Reading a minibinder's interface with a bacterial DUF4440 protein

The surface this binder covers on its target, a bacterial DUF4440 domain-containing protein, spans helices, strands and nearby loops. It is rich in aromatic and aliphatic side chains, with polar and charged groups among them. The binder has 90 residues, arranged in helices joined by loops.

Target sequence: MNVGRWAYGVGGAAGAGGAGLFILISCAAPKLPLGDPQAEIAQMLAHSAANWNAGDLAAFMSDYARDSLTSYVTGGHVQYGWQPLYDHYQAAYFAPGKTRDSLTFEEVRVRPLTLDLALCTARFVLHHGGAVVASGPFTLLLQKRGDRWQILHDHTSSDPK

Starting binder sequence: MLSRREKRRIIRELRRLLRALRRRLREAERNGGYDNPFQGFFLFDIIDSNPDREDVDRGIEFIENELNSPAMIRQLIRYARRRIRRVRRQ

Modelled complex:
């Protein structure tokens, strides 16, 4: 079954003057008019870090697709579900009286894959009292839904220390 | 439905994990352990499963070599204790 997002019907530009619009495939990617996935996803990540630092778990988790198939890989294991991830963060870091080290992201690189899918690599950095206490690379697969990029898959590693 | 023998095995393995977590917590607190919130989530899945020895051995290896988040370790300890009580009641 086809994916309707790119079966958009501008056919036949290369047809040898024959005319009839052939259905089926516009494979021509439209020019993104004002979209800049690099800038958009970098801004999403900056807001994500700010939400973490402000203690706003709901806002932080809103960047993840709210889906039972949203996936997260750490420590060599794949885990699934928006809700289990939310619940673990809440219990460990966001309950009343909990504190969090300060989060920033660095080295954000975005590779558009389709009009609405992108791969992002970056690094997280955690600070305590100005000192780096944890860091590591991560990879995200993101889908744009309306005006928002949402994380479908998150693979995070830790630097050795 | 878990047999009585299976319950004992599961509780024994969960207690192995719990001992590793407690030891790691003391080490992390003595050494000024830092908090990395983005690791160790799979340990919750191990605790919620009916883990075998190999699952727990992998969990212990991670705890001993990589896990250094006192907040995460404390939550894992509470979670494991709650799970053991739940298995007993089944």
């Amino acid at each position: 079954m086809n994916v309707g997002r790119w079966a958009y019907g501008v056919g036949g530009a290369a047809g040898a003057g024959g005319a009839g619009l052939f259905i089926l495939i516009s494979c021509a990617a439209p020019k993104l008019p004002l979209g800049d996935p690099q800038a958009e996803i970098a801004q999403m990540l900056a807001h994500s870090a700010a939400n973490w630092n402000a203690g706003d778990l709901a806002a932080f988790m809103s960047d993840y697709a709210r889906d039972s198939l949203t996936s997260y890989v750490t420590g060599g294991h794949v885990q699934y579900g928006w809700q289990p991830l939310y619940d673990h963060y809440q219990a460990a870091y966001f309950a009343p009286g909990k504190t969090r080290d300060s989060l920033t992201f660095e080295e954000v690189r975005v590779r558009p894959l389709t009009l609405d899918l992108a791969l992002c690599t970056a690094r997280f950095v955690l600070h305590h009292g100005g000192a780096v206490v944890a860091s590591g690379p991560f990879t995200l697969l993101l889908q744009k839904r309306g005006d928002r990029w949402q994380i479908l898959h998150d693979h995070t590693s830790s630097d050795p220390k | 439905m878990l047999s009585r023998r299976e319950k004992r095995r599961i509780i024994r393995e969960l207690r192995r994990l719990l001992r590793a977590l407690r030891r790691r917590l003391r080490e992390a607190e003595r050494n000024g352990g830092y908090d990395n919130p983005f690791q160790g989530f799979f340990l919750f899945d191990i605790i919620d499963s009916n883990p075998d020895r190999e699952d727990v051995d992998r969990g212990i290896e991670f705890i001993e070599n990589e896990l250094n988040s006192p907040a995460m370790i404390r939550q894992l300890i509470r979670y494991a204790r709650r799970r053991i009580r739940r298995v007993r009641r089944q």

Every structure and binding verdict here is a computed prediction, not a measurement. Each mutant is made from, and compared with, the best design so far, called the parent. Edits are always in the binder.

1. True or false: Q75E would boost the binder's affinity for the target? Prediction: True, computed affinity goes up, and this mutant becomes the parent. In binder helix 4, glutamate still rests against target A91 and A92 but gives up glutamine's hydrogen bond to the A91 backbone. Binder R78 is also no longer close to target K98, so the gain may reflect less repulsion between positive charges.

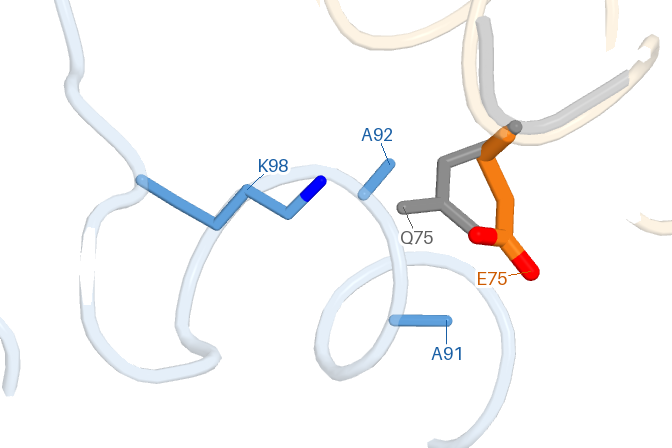
Q75E, with the old side chain gray, the new one orange, and target A91, A92 and K98 blue. Throughout, dashed lines are the polar contacts of just the one model drawn; some don't hold up in repeat predictions, and the text doesn't count them.

2. With F38L and F41H, is binding tightened or loosened? Prediction: Greatly loosened, so the parent stays. Binder loop residue F38 nestles among target W52, Y89, L103 and F124, while F41 in binder helix 2 meets target Y72, L85, H88 and Y89. The mutant has no reliable pose. Lost hydrophobic packing is a likely cause, though the two edits' effects cannot be separated.

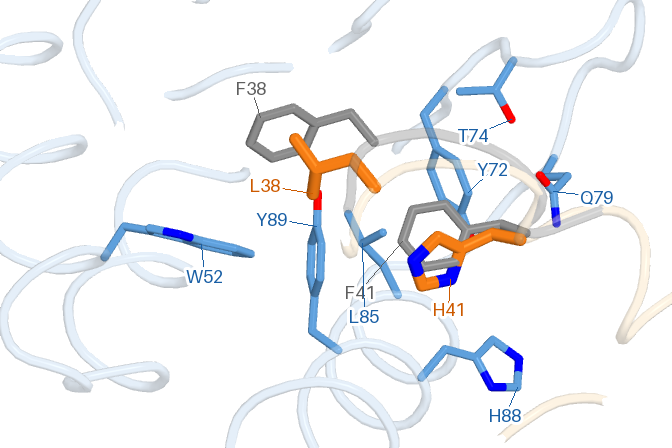
F38L and F41H overlaid on the parent's pose, near target W52, Y72, H88 and Y89.

3. How should the F38A mutant rank against the parent in binding? Prediction: Far below it. Alanine leaves only a methyl group in place of the large aromatic side chain, and the binder cannot be placed with confidence. The ring probably anchors the loop in the target's hydrophobic pocket.

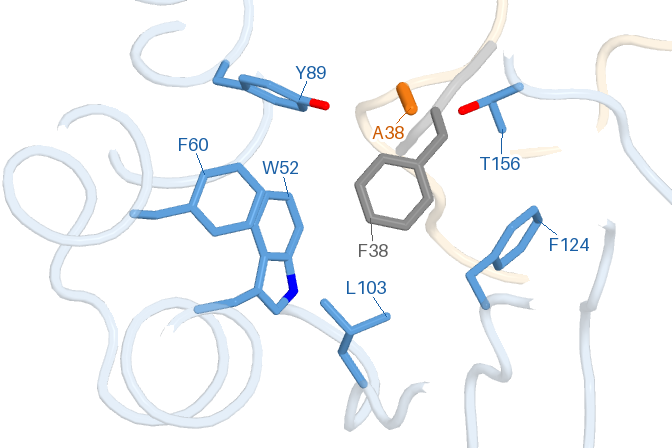
F38A overlaid on the parent's pose, near target W52, Y89, L103 and F124.

4. True or false: F44Y with N68D would raise affinity? Prediction: True, modelled affinity rises, and both edits carry forward. In binder helix 2, tyrosine lies against target H88 as phenylalanine does. Binder loop position 68 goes from grazing target K161 to forming a salt bridge with it. That charge pair is a plausible reason, but neither edit is tested alone.

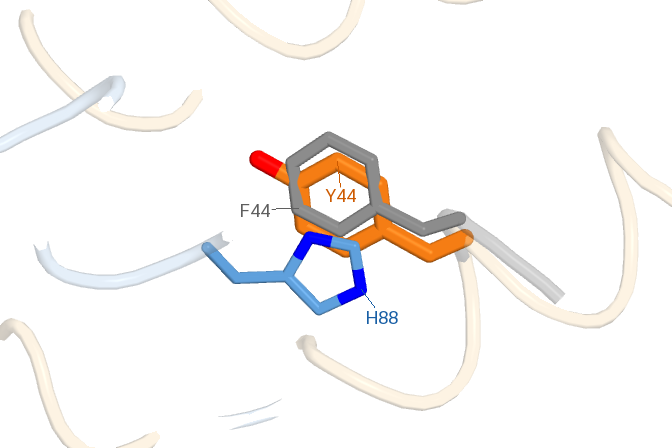
F44Y beside target H88.

5. Does D35N tighten or loosen binding? Prediction: It loosens it, by the look of the model. The binder's loop aspartate leans on target Y93, whereas asparagine makes a backbone hydrogen bond to target D101 instead. Binder F38 also loses touch with target W52. Removing the charge may shift the loop at a cost that new contacts do not repay.

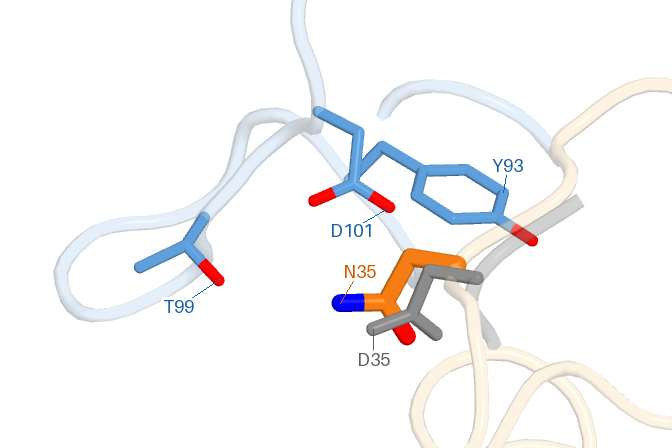
D35N with target Y93, T99 and D101.

6. Where does D35A rank against the parent? Prediction: Below it. Alanine loses the contact with target Y93 and only brushes target D101, L126 and A134. Both neutral replacements fall short, suggesting that aspartate's charge or shape helps seat this loop.

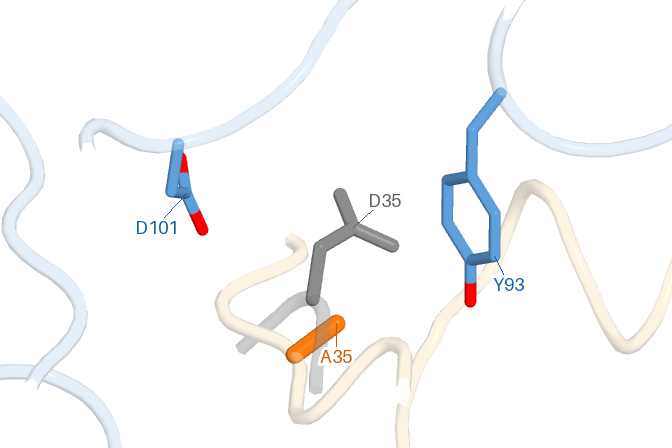
D35A with target Y93 and D101.

7. True or false: Y44Q would strengthen binding? Prediction: False; expected affinity drops sharply. Tyrosine sits against target H88, while glutamine scarcely reaches that residue or target P84. A flexible polar chain seems a poor substitute for a broad ring beside the histidine.

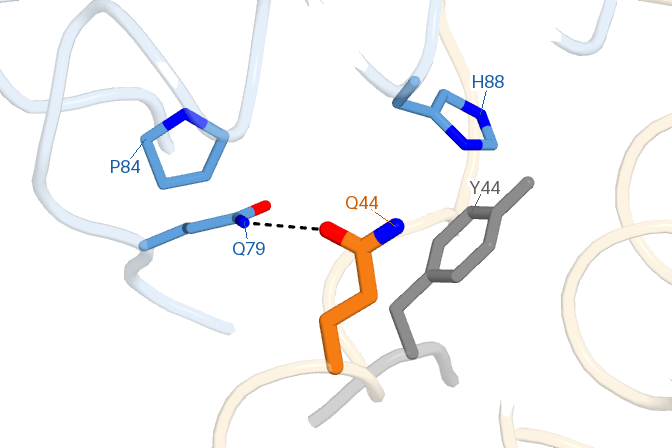
Y44Q with target Q79, P84 and H88.

8. With Y34S, is binding tighter or looser? Prediction: Looser. Serine keeps this binder loop position in contact with target V133, but binder D35 parts from target Y93, and binder F38 from target W52. Although the loop gains backbone hydrogen bonds, the larger tyrosine may position its neighbours better.

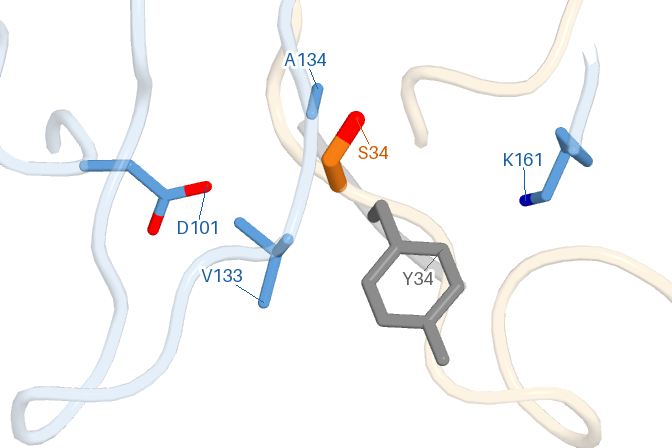
Y34S with target D101, V133, A134 and K161.

9. How should the mutant carrying Y34F and D35K be ranked? Prediction: Far below the parent. One edit removes a hydroxyl from the ring beside target V133, and the other reverses the charge beside target Y93. No dependable pose emerges. The earlier losses at binder position 35 make lysine a suspect, without clearing Y34F.

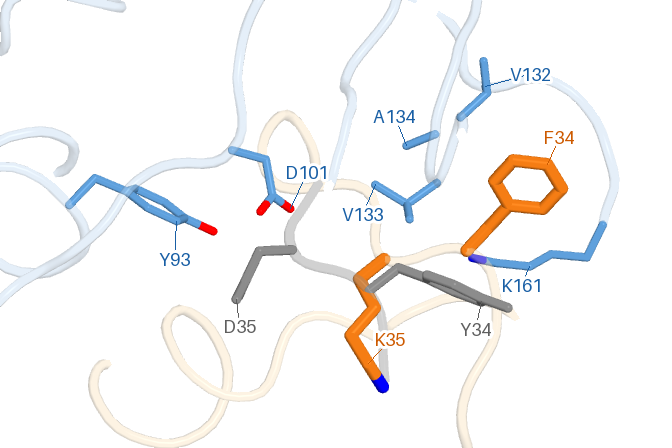
Y34F and D35K overlaid on the parent's pose, near target Y93, D101 and V133.

10. True or false: N36D with Q39F would improve affinity? Prediction: False; computed affinity falls steeply. In the parent's loop, N36 touches target F124 and A134 and hydrogen-bonds to target S158, while binder Q39 skims target T74 and S158. The mutant's placement is uncertain. A charge beside nonpolar groups, the added bulk, or both could be responsible.

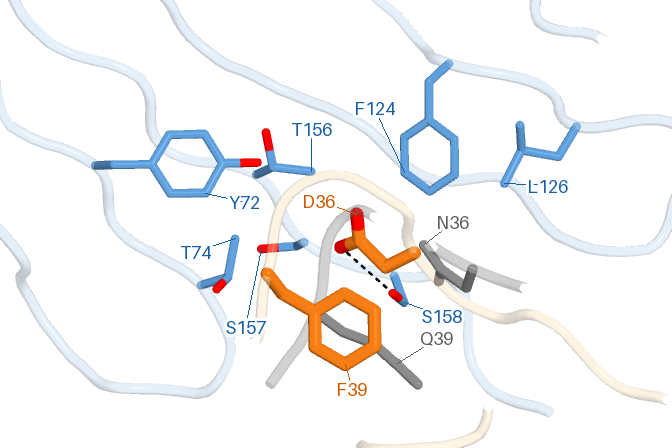
N36D and Q39F with target T74, F124 and S158.

11. Is binding tightened or loosened by F62Y? Prediction: Loosened, it appears. In binder helix 3, tyrosine makes fuller contact with target G75 than phenylalanine does, which does not explain the loss. The cost may lie elsewhere: binder F38 separates from target W52, and binder F41 loses its backbone hydrogen bond to target T74.

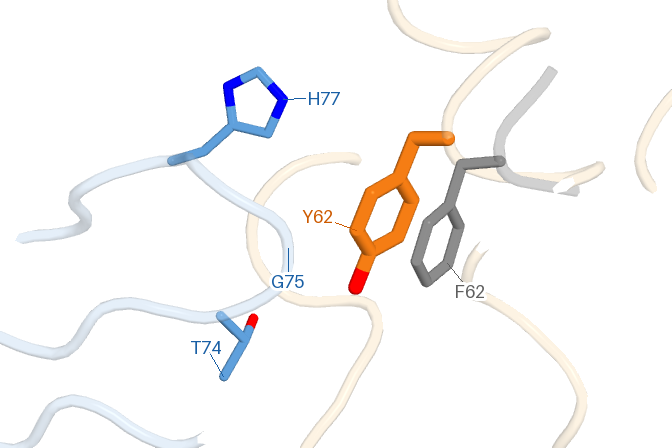
F62Y with target T74, G75 and H77.

12. Where does F38H with F41L stand against the parent? Prediction: Far below it. Histidine brings polarity to the pocket lined by target W52 and F124, and leucine removes the ring beside target Y72 and H88. With no trustworthy pose, poorer packing remains an inference.

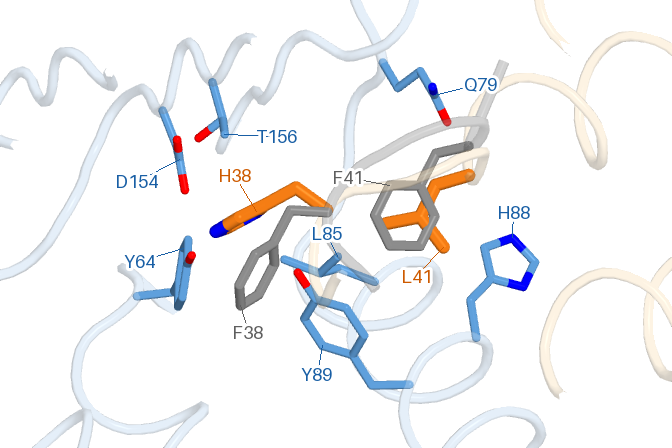
F38H and F41L with target L85, H88, Y89 and T156.

13. True or false: Q39M with D68N would boost affinity? Prediction: False; modelled affinity goes down. Methionine, like glutamine, makes only glancing contact around target T74 and S158. Restoring asparagine removes the salt bridge to target K161, which fits a useful role for that charge pair, though methionine may share the blame.

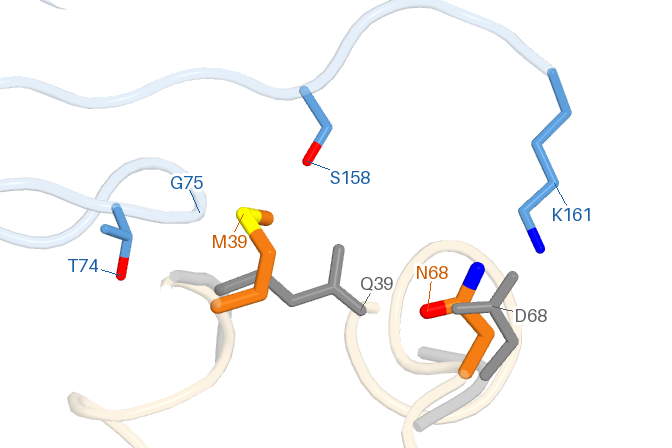
Q39M and D68N with target T74, G75, S158 and K161.

14. With F38I, does binding tighten or loosen? Prediction: It loosens greatly. Isoleucine is hydrophobic, yet the mutant finds no convincing pose. The pocket formed by target W52, Y89, L103, F124 and L126 apparently needs the size and flat shape of phenylalanine, consistent with F38A.

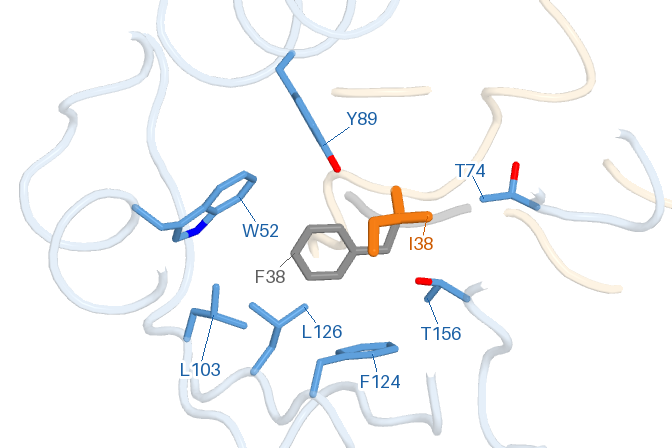
F38I overlaid on the parent's pose, near target W52, Y89, L103, F124 and L126.

15. How should G33A rank against the parent? Prediction: Far above it, and this mutant becomes the parent. Neither residue at this binder loop position makes lasting contact with the target, so contacts do not explain the gain. Alanine allows fewer backbone shapes than glycine and may steady the loop that follows.

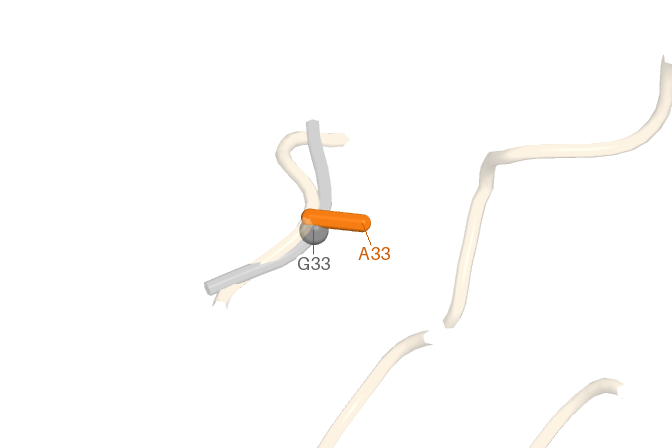
G33A, with no target residue near enough to be drawn.

16. True or false: Y44M with D48S would increase affinity? Prediction: False; expected affinity is much lower. Both edits lie in binder helix 2. Methionine hardly meets target H88, where tyrosine rests its ring, and binder Y79 loses contact with that histidine too. Binder position 48 has no steady target partner before or after. The result echoes Y44Q, although serine could also weaken the helix.

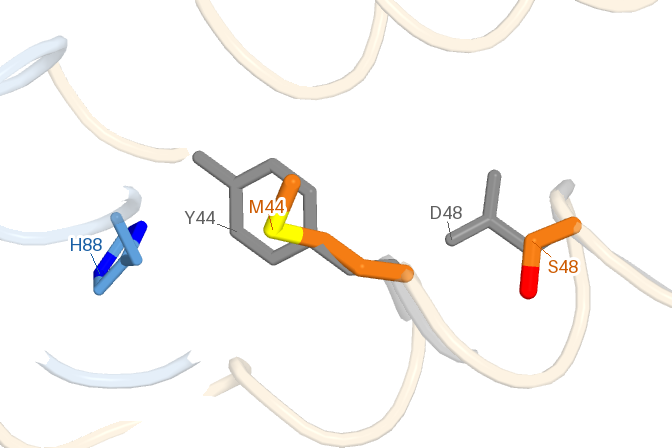
Y44M and D48S with target H88.

17. With Y34T and D68Q, is binding tightened or loosened? Prediction: Loosened by a wide margin. Threonine still touches target V133 and adds a hydrogen bond to its backbone, but lacks tyrosine's contact with target H128. Glutamine stays against target K161 without the salt bridge. Either loss, or both, may matter.

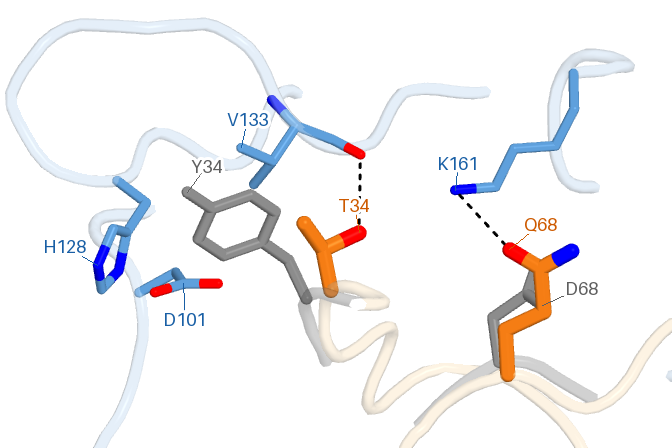
Y34T and D68Q with target D101, H128, V133 and K161.

The best design overall is mutant 15, which carries G33A, F44Y, N68D and Q75E. It is predicted to bind far better than the start, and its interface is modelled with confidence.

Final binder sequence: MLSRREKRRIIRELRRLLRALRRRLREAERNGAYDNPFQGFFLYDIIDSNPDREDVDRGIEFIENELDSPAMIRELIRYARRRIRRVRRQ

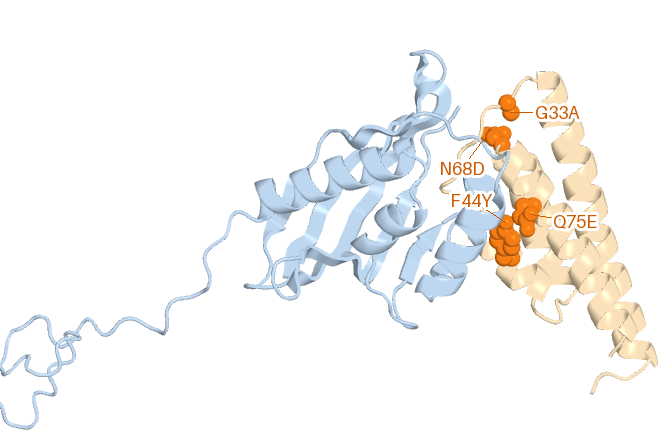
The whole final complex, with the target pale blue, the binder pale orange, and side chains that differ from the start as orange spheres.

What does this target want from a binder? The predictions favor an aromatic core: binder F38 in the pocket around target W52, Y89 and F124, binder F41 against target Y72, L85 and H88, and a ring at binder position 44 beside target H88. Single edits support positions 38 and 44, whereas F41 is changed only alongside F38.

Around that core, they favor a binder loop with alanine at 33, tyrosine at 34 against target H128 and V133, and aspartate at 35 against target Y93. In the binder's helices, phenylalanine is preferred to tyrosine at 62, and glutamate to glutamine at 75. Paired edits suggest, less firmly, keeping binder N36 for its hydrogen bond to target S158, and binder D68 for its salt bridge with target K161. The changes to avoid are replacing the core rings with smaller, flexible or polar side chains, shrinking binder Y34, and removing the negative charge of binder D35.